# Side-chain variants of a minibinder against an excisionase-family DNA binding domain

The target was an excisionase-family DNA binding domain from Enterocloster asparagiformis.

Target sequence: MTNTITALPGAMPPDVTGRNKLGNTAACTSRIGLTIDEAAEYTGIGRNTLRRLVGWGKIPVLRIGRKTIIRADVMDYFMQLNQGRDLLECEQVRAAD

Starting binder sequence: SRAARQARLRRRKRPRFRRNLRFRLRMNGLPENDALIDRAVDEVLDEALAAGSLDDGDNDAGAMWRLWLEYAALLAS

Predicted structure:
């Protein structure tokens, strides 16, 4: 069953968690935590694939109570690191640790 | 037909790619320039359709990463 979290990218509260309106480079300013559903929307990786990647230990996560959180900068680093690789093939995927 | 399939994929994917790029821009505190967004989205969809790399599935990560890079290039020019 697909995750039913309805928060779309544009529905998140204004980002005040260390971000400002001045604009910054993506590598320096993307410390916002994303839920699994938000990370899927952010990257275009399917939710089930993303859950597998987390389960395989390829993407570091934070637990905050019952929530699993992935930082946006970690997702961008993961994408850069694995550019051109098949994310469904566990042994091809480099961990973003 | 092949043309019909490509048109359907483009129609389905375009709003998703636009949403994805806007979300990345917002998360990174960058301005959302609608003309550049649409230009980047249409360019990447053209590329992906020509390469046959889009399907009806949910994994668009490669194309969306390309989209992010294309927007950055347009912004820098």
């Amino acid at each position: 069953m697909t995750n039913t979290i309805t928060a779309l990218p544009g529905a998140m509260p204004p980002d005040v968690t260390g971000r400002n309106k001045l604009g910054n480079t993506a590598a320096c300013t993307s410390r916002i935590g994303l839920t699994i559903d938000e990370a899927a929307e952010y990257t275009g990786i399917g939710r089930n694939t993303l859950r597998r990647l987390v389960g395989w230990g390829k993407i570091p996560v934070l637990r905050i109570g019952r929530k699993t959180i992935i930082r946006a900068d970690v997702m961008d680093y993961f994408m850069q690191l694995n550019q051109g690789r098949d994310l469904l093939e566990c042994e091809q995927v480099r961990a973003a640790d | 037909s092949r043309a019909a399939r490509q048109a359907r994929l483009r129609r389905r994917k375009r709003p998703r790619f636009r949403r994805n790029l806007r979300f990345r821009l917002r998360m990174n505190g960058l301005p959302e320039n609608d003309a550049l967004i649409d230009r980047a989205v249409d360019e990447v969809l053209d590329e992906a359709l020509a390469a046959g790399s889009l399907d009806d599935g949910d994994n668009d990560a490669g194309a969306m990463w390309r989209l992010w890079l294309e927007y950055a290039a347009l912004l820098a020019s």

All structures and binding effects described here came from computation rather than measurement.

## Binder helix 1 and the start of helix 3

In round 1, changing binder Met27 to Ile was predicted to give the target a far tighter partner than the starting design. Met27, in helix 1, lay against target Ile32 and Tyr42. Isoleucine kept these contacts, while the binder repositioned and the backbone at position 27 formed a hydrogen bond to target Ser30. The more rigid, branched side chain may have fitted this nonpolar patch better than flexible methionine. This variant became the reference, the design on which further changes were made and against which they were judged.

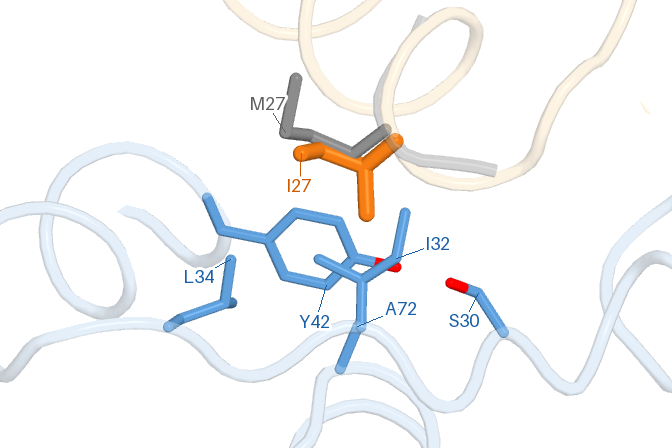
Met27 to Ile near target Ser30, Ile32 and Tyr42, with the old binder overlaid on the new pose, the old side chain in gray, the new one in orange and target residues in blue. Only one of the repeated predictions is pictured each time, with dashes for its possible hydrogen bonds; a bond that most other predictions lack is treated as absent in the text.

In round 2, predicted binding worsened greatly with binder Ala61 to Asp. The alanine, in helix 3, had rested against target Gly44 and Ile45, whereas the variant could not be placed reliably on the target. A carboxylate is costly to remove from water and probably suited this uncharged surface poorly. Ala61 was retained.

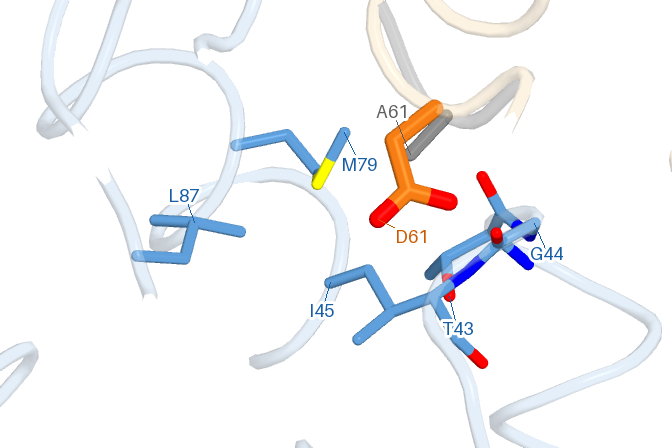
Ala61 to Asp, overlaid on the earlier pose, near target Gly44, Ile45 and Met79.

The round 3 mutant carried binder Ala61 to Val, and its modelled binding was greatly diminished. Alanine's fit against target Gly44 and Ile45 gave way to an uncertain binding arrangement. Valine is uncharged, so the difficulty may have been its branching next to the backbone, which can crowd a close contact and is less favorable in a helix. The change was dropped.

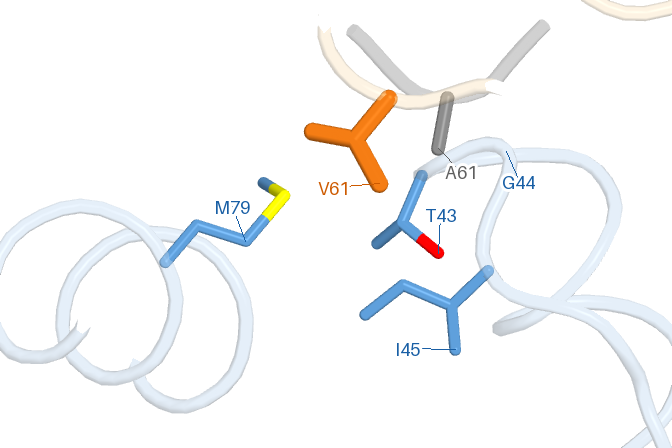
Ala61 to Val beside target Thr43, Gly44, Ile45 and Met79.

Round 4, binder Ile27 to Asn, came down to a prediction of much worse binding. Isoleucine had touched target Ile32 and Tyr42, with a backbone hydrogen bond to Ser30, but asparagine yielded no dependable model of the complex. The two residues are not far apart in size, which suggested that the patch needed a hydrophobic partner and was poorly served by a polar amide. Ile27 stayed.

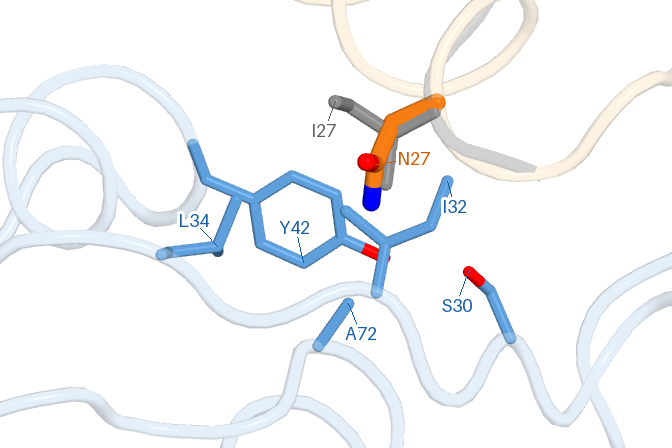
Ile27 to Asn, overlaid on the earlier pose, near target Ser30, Ile32 and Tyr42.

## Along binder helix 3

With Ala63 to Ile engineered into the binder in round 5, the target was expected to find it an essentially unchanged partner. Neither residue made lasting contact with the target, although the binder settled somewhat differently. The added nonpolar bulk presumably had no target surface to cover, and the reference kept Ala63.

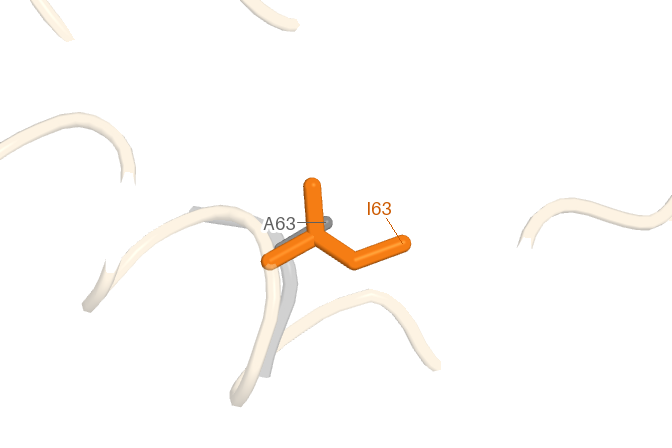
Ala63 to Ile, with no target residue near enough to be shown.

In round 6, computed binding fell sharply with binder Trp65 to Thr. The tryptophan had spread across Asp76, Met79, Gln80 and Gln83, along a target helix and the loop after it. With threonine, no trustworthy placement emerged. Such a short side chain probably could not replace the broad face of the indole ring. Trp65 was kept.

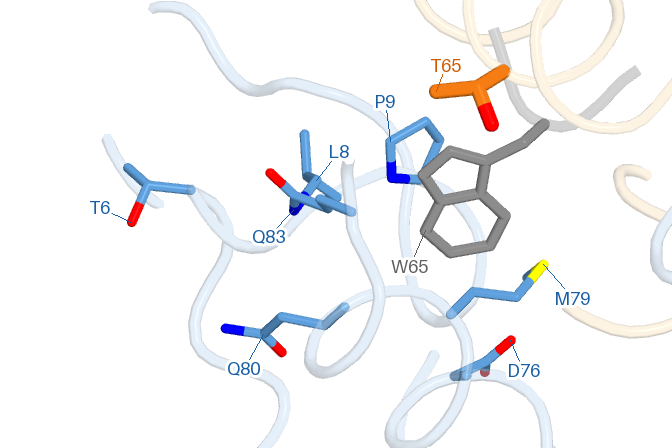
Trp65 to Thr, with target residues including Asp76, Met79, Gln80 and Gln83.

The round 7 mutant, binder Gly62 to Gln, showed enhanced predicted binding. Glycine had made no persistent contact with the target. Glutamine lay against target Gln83 and Gly84 and formed hydrogen bonds to the backbone of Asn82, Gly84 and Arg85. The binder also adjusted its position, and its Ala61 reached target Met79. Helix ends and loops often leave backbone groups unpaired, and an amide able to both donate and accept hydrogen bonds plausibly satisfied them here. Gln62 joined Ile27 in the new reference.

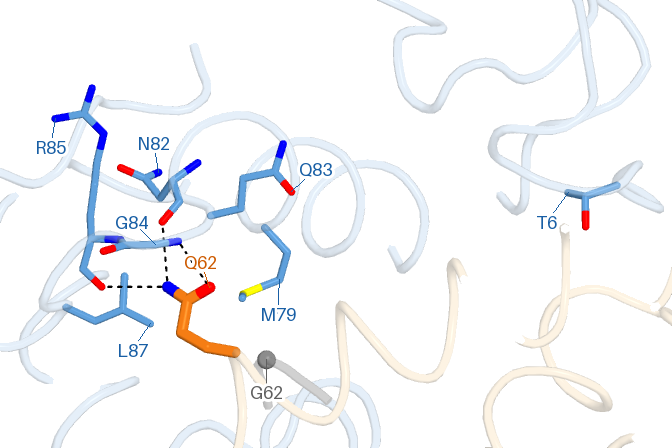
Gly62 to Gln beside target Asn82, Gln83, Gly84 and Arg85.

For round 8, binder Trp65 to Tyr, the prediction was much weaker binding. Tyrosine still touched target Met79, Gln80 and Gln83, but lacked tryptophan's contact with Asp76 and its hydrogen bond to Gln83. Elsewhere, the backbones of binder Asp60 and Ala61 lost their hydrogen bonds to the backbone of target Gly44, and Ala61 parted from target Met79. A smaller aromatic ring apparently could not keep this region seated in the same way. The reference was unchanged.

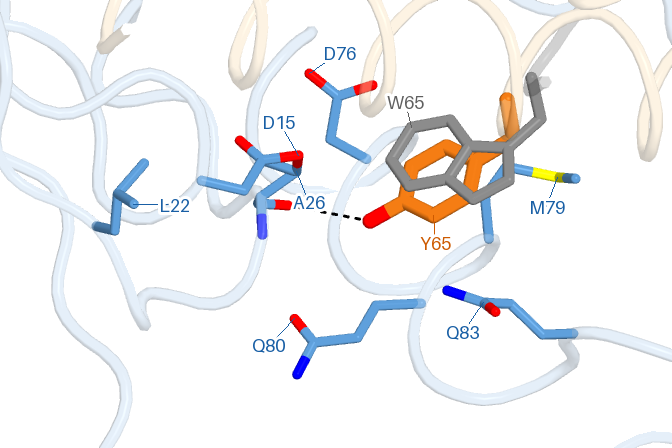
Trp65 to Tyr, with target residues including Asp76, Met79, Gln80 and Gln83.

In round 9, introducing Met64 to Phe was predicted to make the binder a looser partner. Methionine had only grazed target Thr43 and Gly44, and phenylalanine made fuller contact with both. However, the binder moved, its Asp60 and Ala61 lost their backbone hydrogen bonds with target Gly44, and Ala61 no longer met target Met79. The rigid ring may have acted as a wedge, gaining local contact at its neighbors' expense. Met64 was retained.

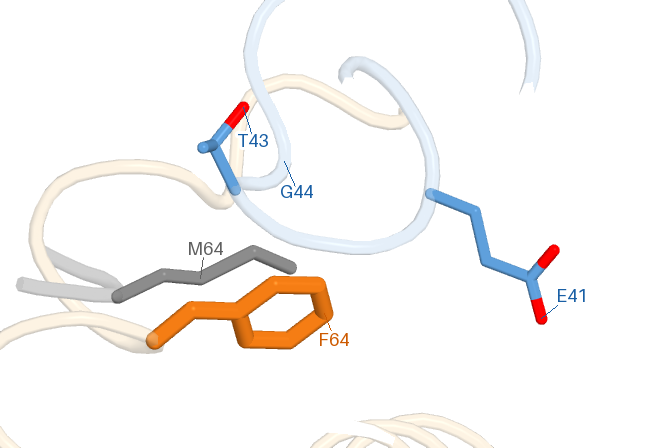
Met64 to Phe beside target Glu41, Thr43 and Gly44.

In round 10, modelled binding improved with binder Ala72 to Lys. Neither residue at this site, farther along helix 3, engaged the target consistently, so the contacts did not explain the gain. The binder did sit differently, and an indirect effect of surface charge was possible. Lys72 was carried forward with Ile27 and Gln62 as the reference.

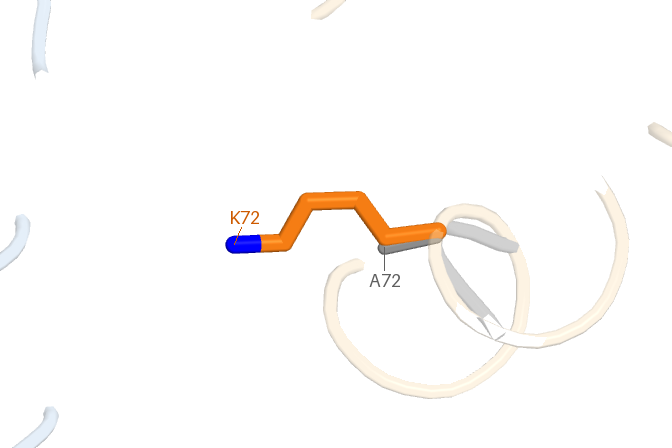
Ala72 to Lys, with the old binder overlaid on the new pose and no target residue near enough to be shown.

The round 11 mutant carried binder Trp65 to His, and its computed binding was greatly diminished. Like tyrosine, histidine reached target Met79, Gln80 and Gln83 but gave up the Asp76 contact and the hydrogen bond to Gln83. Binder Arg24 also lost its hydrogen bond to the backbone of target Tyr42. Histidine offers a ring NH, as tryptophan does, so the size and reach of the indole seemed to matter. The change was not adopted.

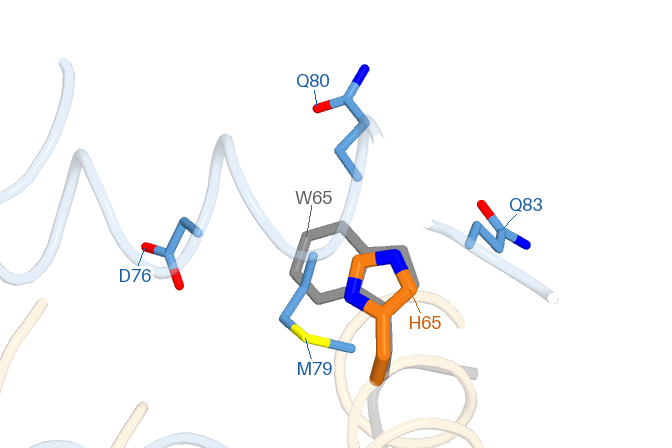
Trp65 to His beside target Asp76, Met79, Gln80 and Gln83.

## The loop after binder helix 1 and the contact face of helix 3

Round 12, binder Leu30 to Arg, amounted to little or no predicted change in binding. In this loop after helix 1, neither leucine nor arginine held a stable contact with the target. That probably explained why exchanging a hydrophobic side chain for a charged one mattered so little. Leu30 remained.

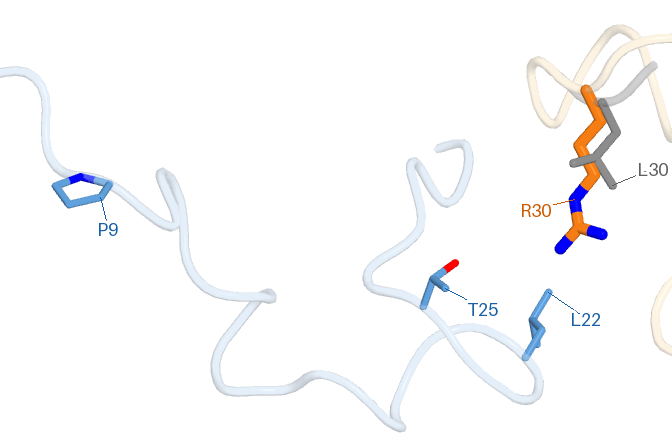
Leu30 to Arg, shown with target Pro9, Leu22 and Thr25.

When binder Ala61 to Asp was engineered into the updated reference in round 13, the target was expected to find it a far looser partner. Alanine had touched target Gly44 and Ile45, but aspartate found no lasting contact. The binder was displaced, and its Gln62 lost contact with target Gln83 along with the hydrogen bonds to the backbone of Asn82 and Gly84. As in round 2, the site appeared to resist a negative charge, and Ala61 was kept.

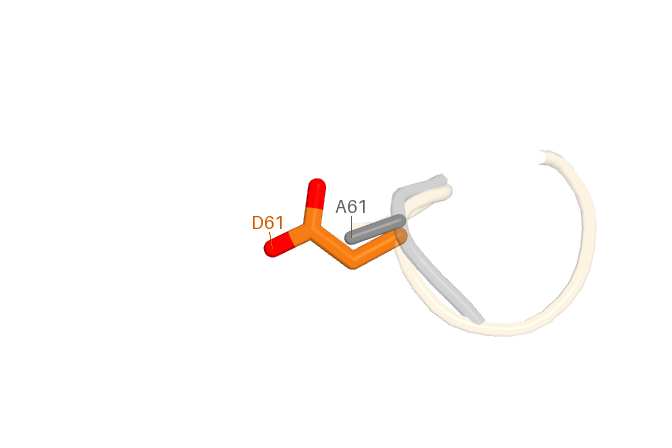
Ala61 to Asp, with the old binder overlaid on the new pose and no target residue near enough to be shown.

In round 14, predicted binding held about level with binder Glu32 to His. This loop position had no regular contact with the target before or after the change, so its negative charge seemed to contribute little. The reference kept Glu32.

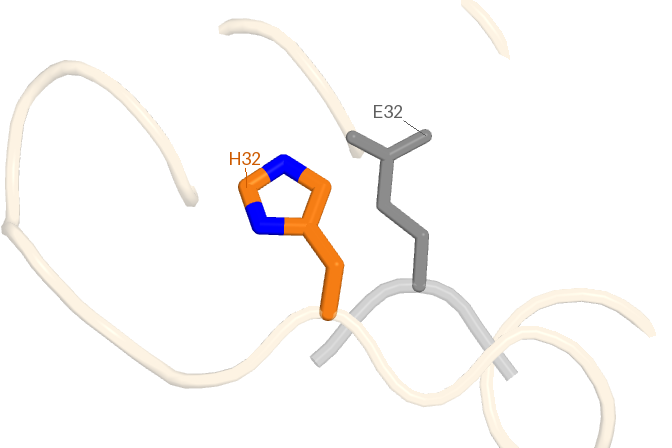
Glu32 to His, with no target residue near enough to be shown.

The round 15 mutant, binder Leu30 to Gly, had its modelled binding roughly preserved. Glycine, like leucine, formed no sustained contact with the target. Together with the arginine variant, this suggested that binding depended little on the side chain here. The change was not carried forward.

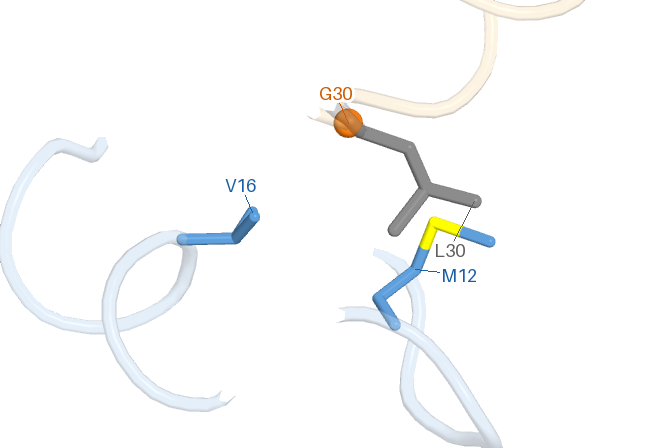
Leu30 to Gly, with the old binder overlaid on the new pose, shown with target Met12 and Val16.

For round 16, binder Gln62 to Asp, the prediction was essentially no change in binding. Aspartate retained the contact with target Gln83 and the hydrogen bond to the Gly84 backbone, but not glutamine's bonds to Asn82 and Arg85. Binder Asn20 traded its hydrogen bonds to the backbone of target Glu41 and Tyr42 for simple contact with Glu41, and binder Ala61 left target Gly44. Meanwhile, binder Ile27 reached target Leu34, and binder Asp58 formed a backbone hydrogen bond with target Gly46. These gains and losses may have offset one another. Gln62 stayed.

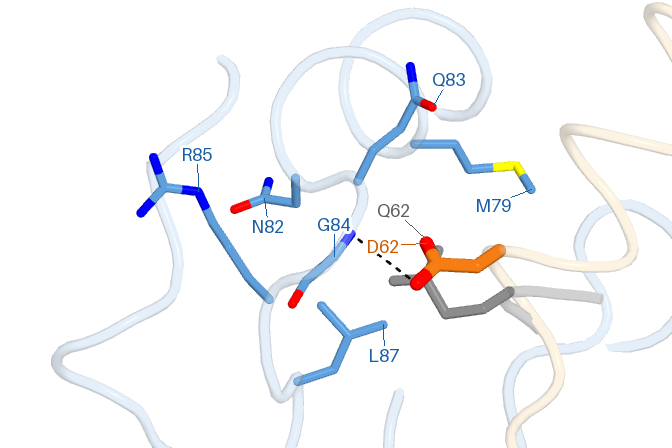
Gln62 to Asp beside target Asn82, Gln83, Gly84 and Arg85.

In round 17, introducing Ala61 to His was predicted to leave the binder about as tight a partner as before. Histidine kept alanine's contacts with target Gly44 and Ile45 and extended to Met79 and Leu87. However, binder Gln62 lost its hydrogen bond to the target Asn82 backbone and its contact with Gln83, and binder Trp65 lost its hydrogen bond to target Gln83. Tolerance of this larger residue implied that charge and shape, more than size, lay behind the aspartate and valine results. Ala61 was retained.

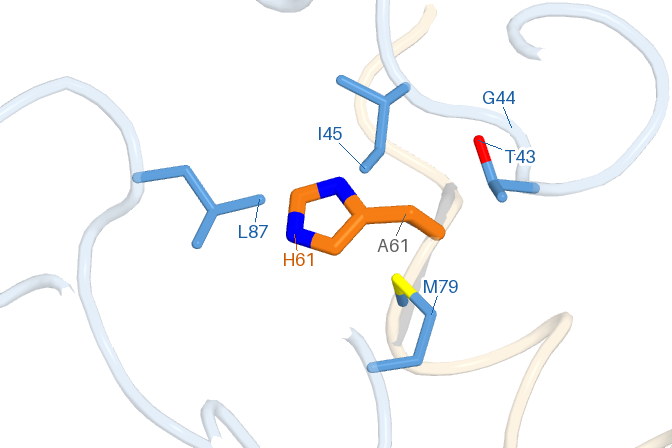
Ala61 to His, with the old binder overlaid on the new pose, near target Gly44, Ile45, Met79 and Leu87.

In round 18, computed binding worsened greatly with binder Trp65 to Lys. Tryptophan had covered target Asp76, Met79, Gln80 and Gln83 and hydrogen-bonded to Gln83, whereas the lysine variant had no well-defined position on the target. Lysine could in principle pair with Asp76, but its flexible, charged chain was probably a poor substitute for a broad, flat ring. The reference kept Trp65.

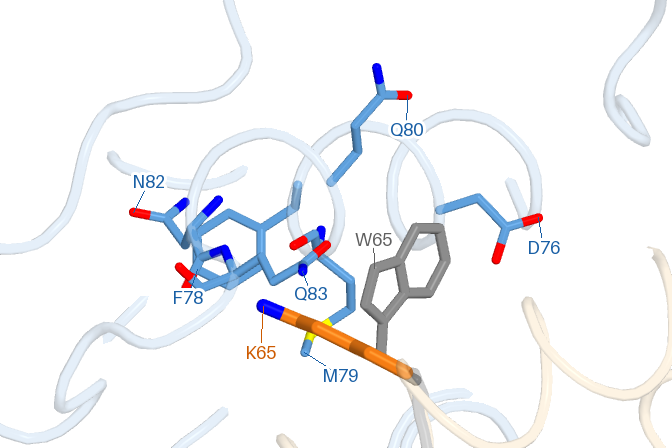
Trp65 to Lys, overlaid on the earlier pose, near target Asp76, Met79, Gln80 and Gln83.

## The interface as a whole

The best design overall was the round 10 variant, combining Met27 to Ile, Gly62 to Gln and Ala72 to Lys. It was predicted to bind far better than the starting design, and its interface was modelled with confidence.

Final binder sequence: SRAARQARLRRRKRPRFRRNLRFRLRINGLPENDALIDRAVDEVLDEALAAGSLDDGDNDAQAMWRLWLEYKALLAS

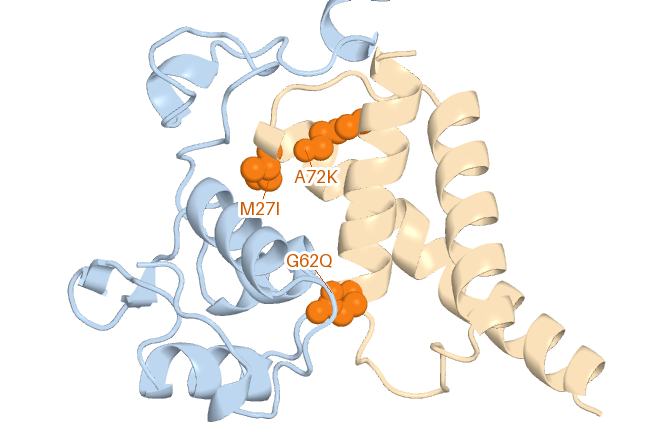
The whole final complex, with the target in pale blue, the binder in pale orange and the side chains that differ from the start as orange spheres.

On binder helix 1, the predictions favored a hydrophobic residue at position 27 against target Ile32 and Tyr42, with isoleucine well ahead of both methionine and polar asparagine. Binder Asn20, Phe23, Arg24 and Asn28 also gathered around target Tyr42, and Arg24 formed a salt bridge with target Asp76, although these positions were never varied.

On binder helix 3, the predictions favored tryptophan at position 65, spanning target Asp76, Met79, Gln80 and Gln83. At position 62 they preferred a polar side chain able to hydrogen-bond to the target backbone around Gly84, with glutamine and aspartate about equal. Position 61, facing target Gly44 and Ile45, accepted alanine or histidine. Lysine was favored over alanine at position 72 for reasons the contacts did not reveal, while the changes tried at binder positions 30, 32 and 63 made little difference. The predictions argued against aspartate or valine at position 61, phenylalanine at position 64, and every tested replacement of Trp65, including the aromatic ones.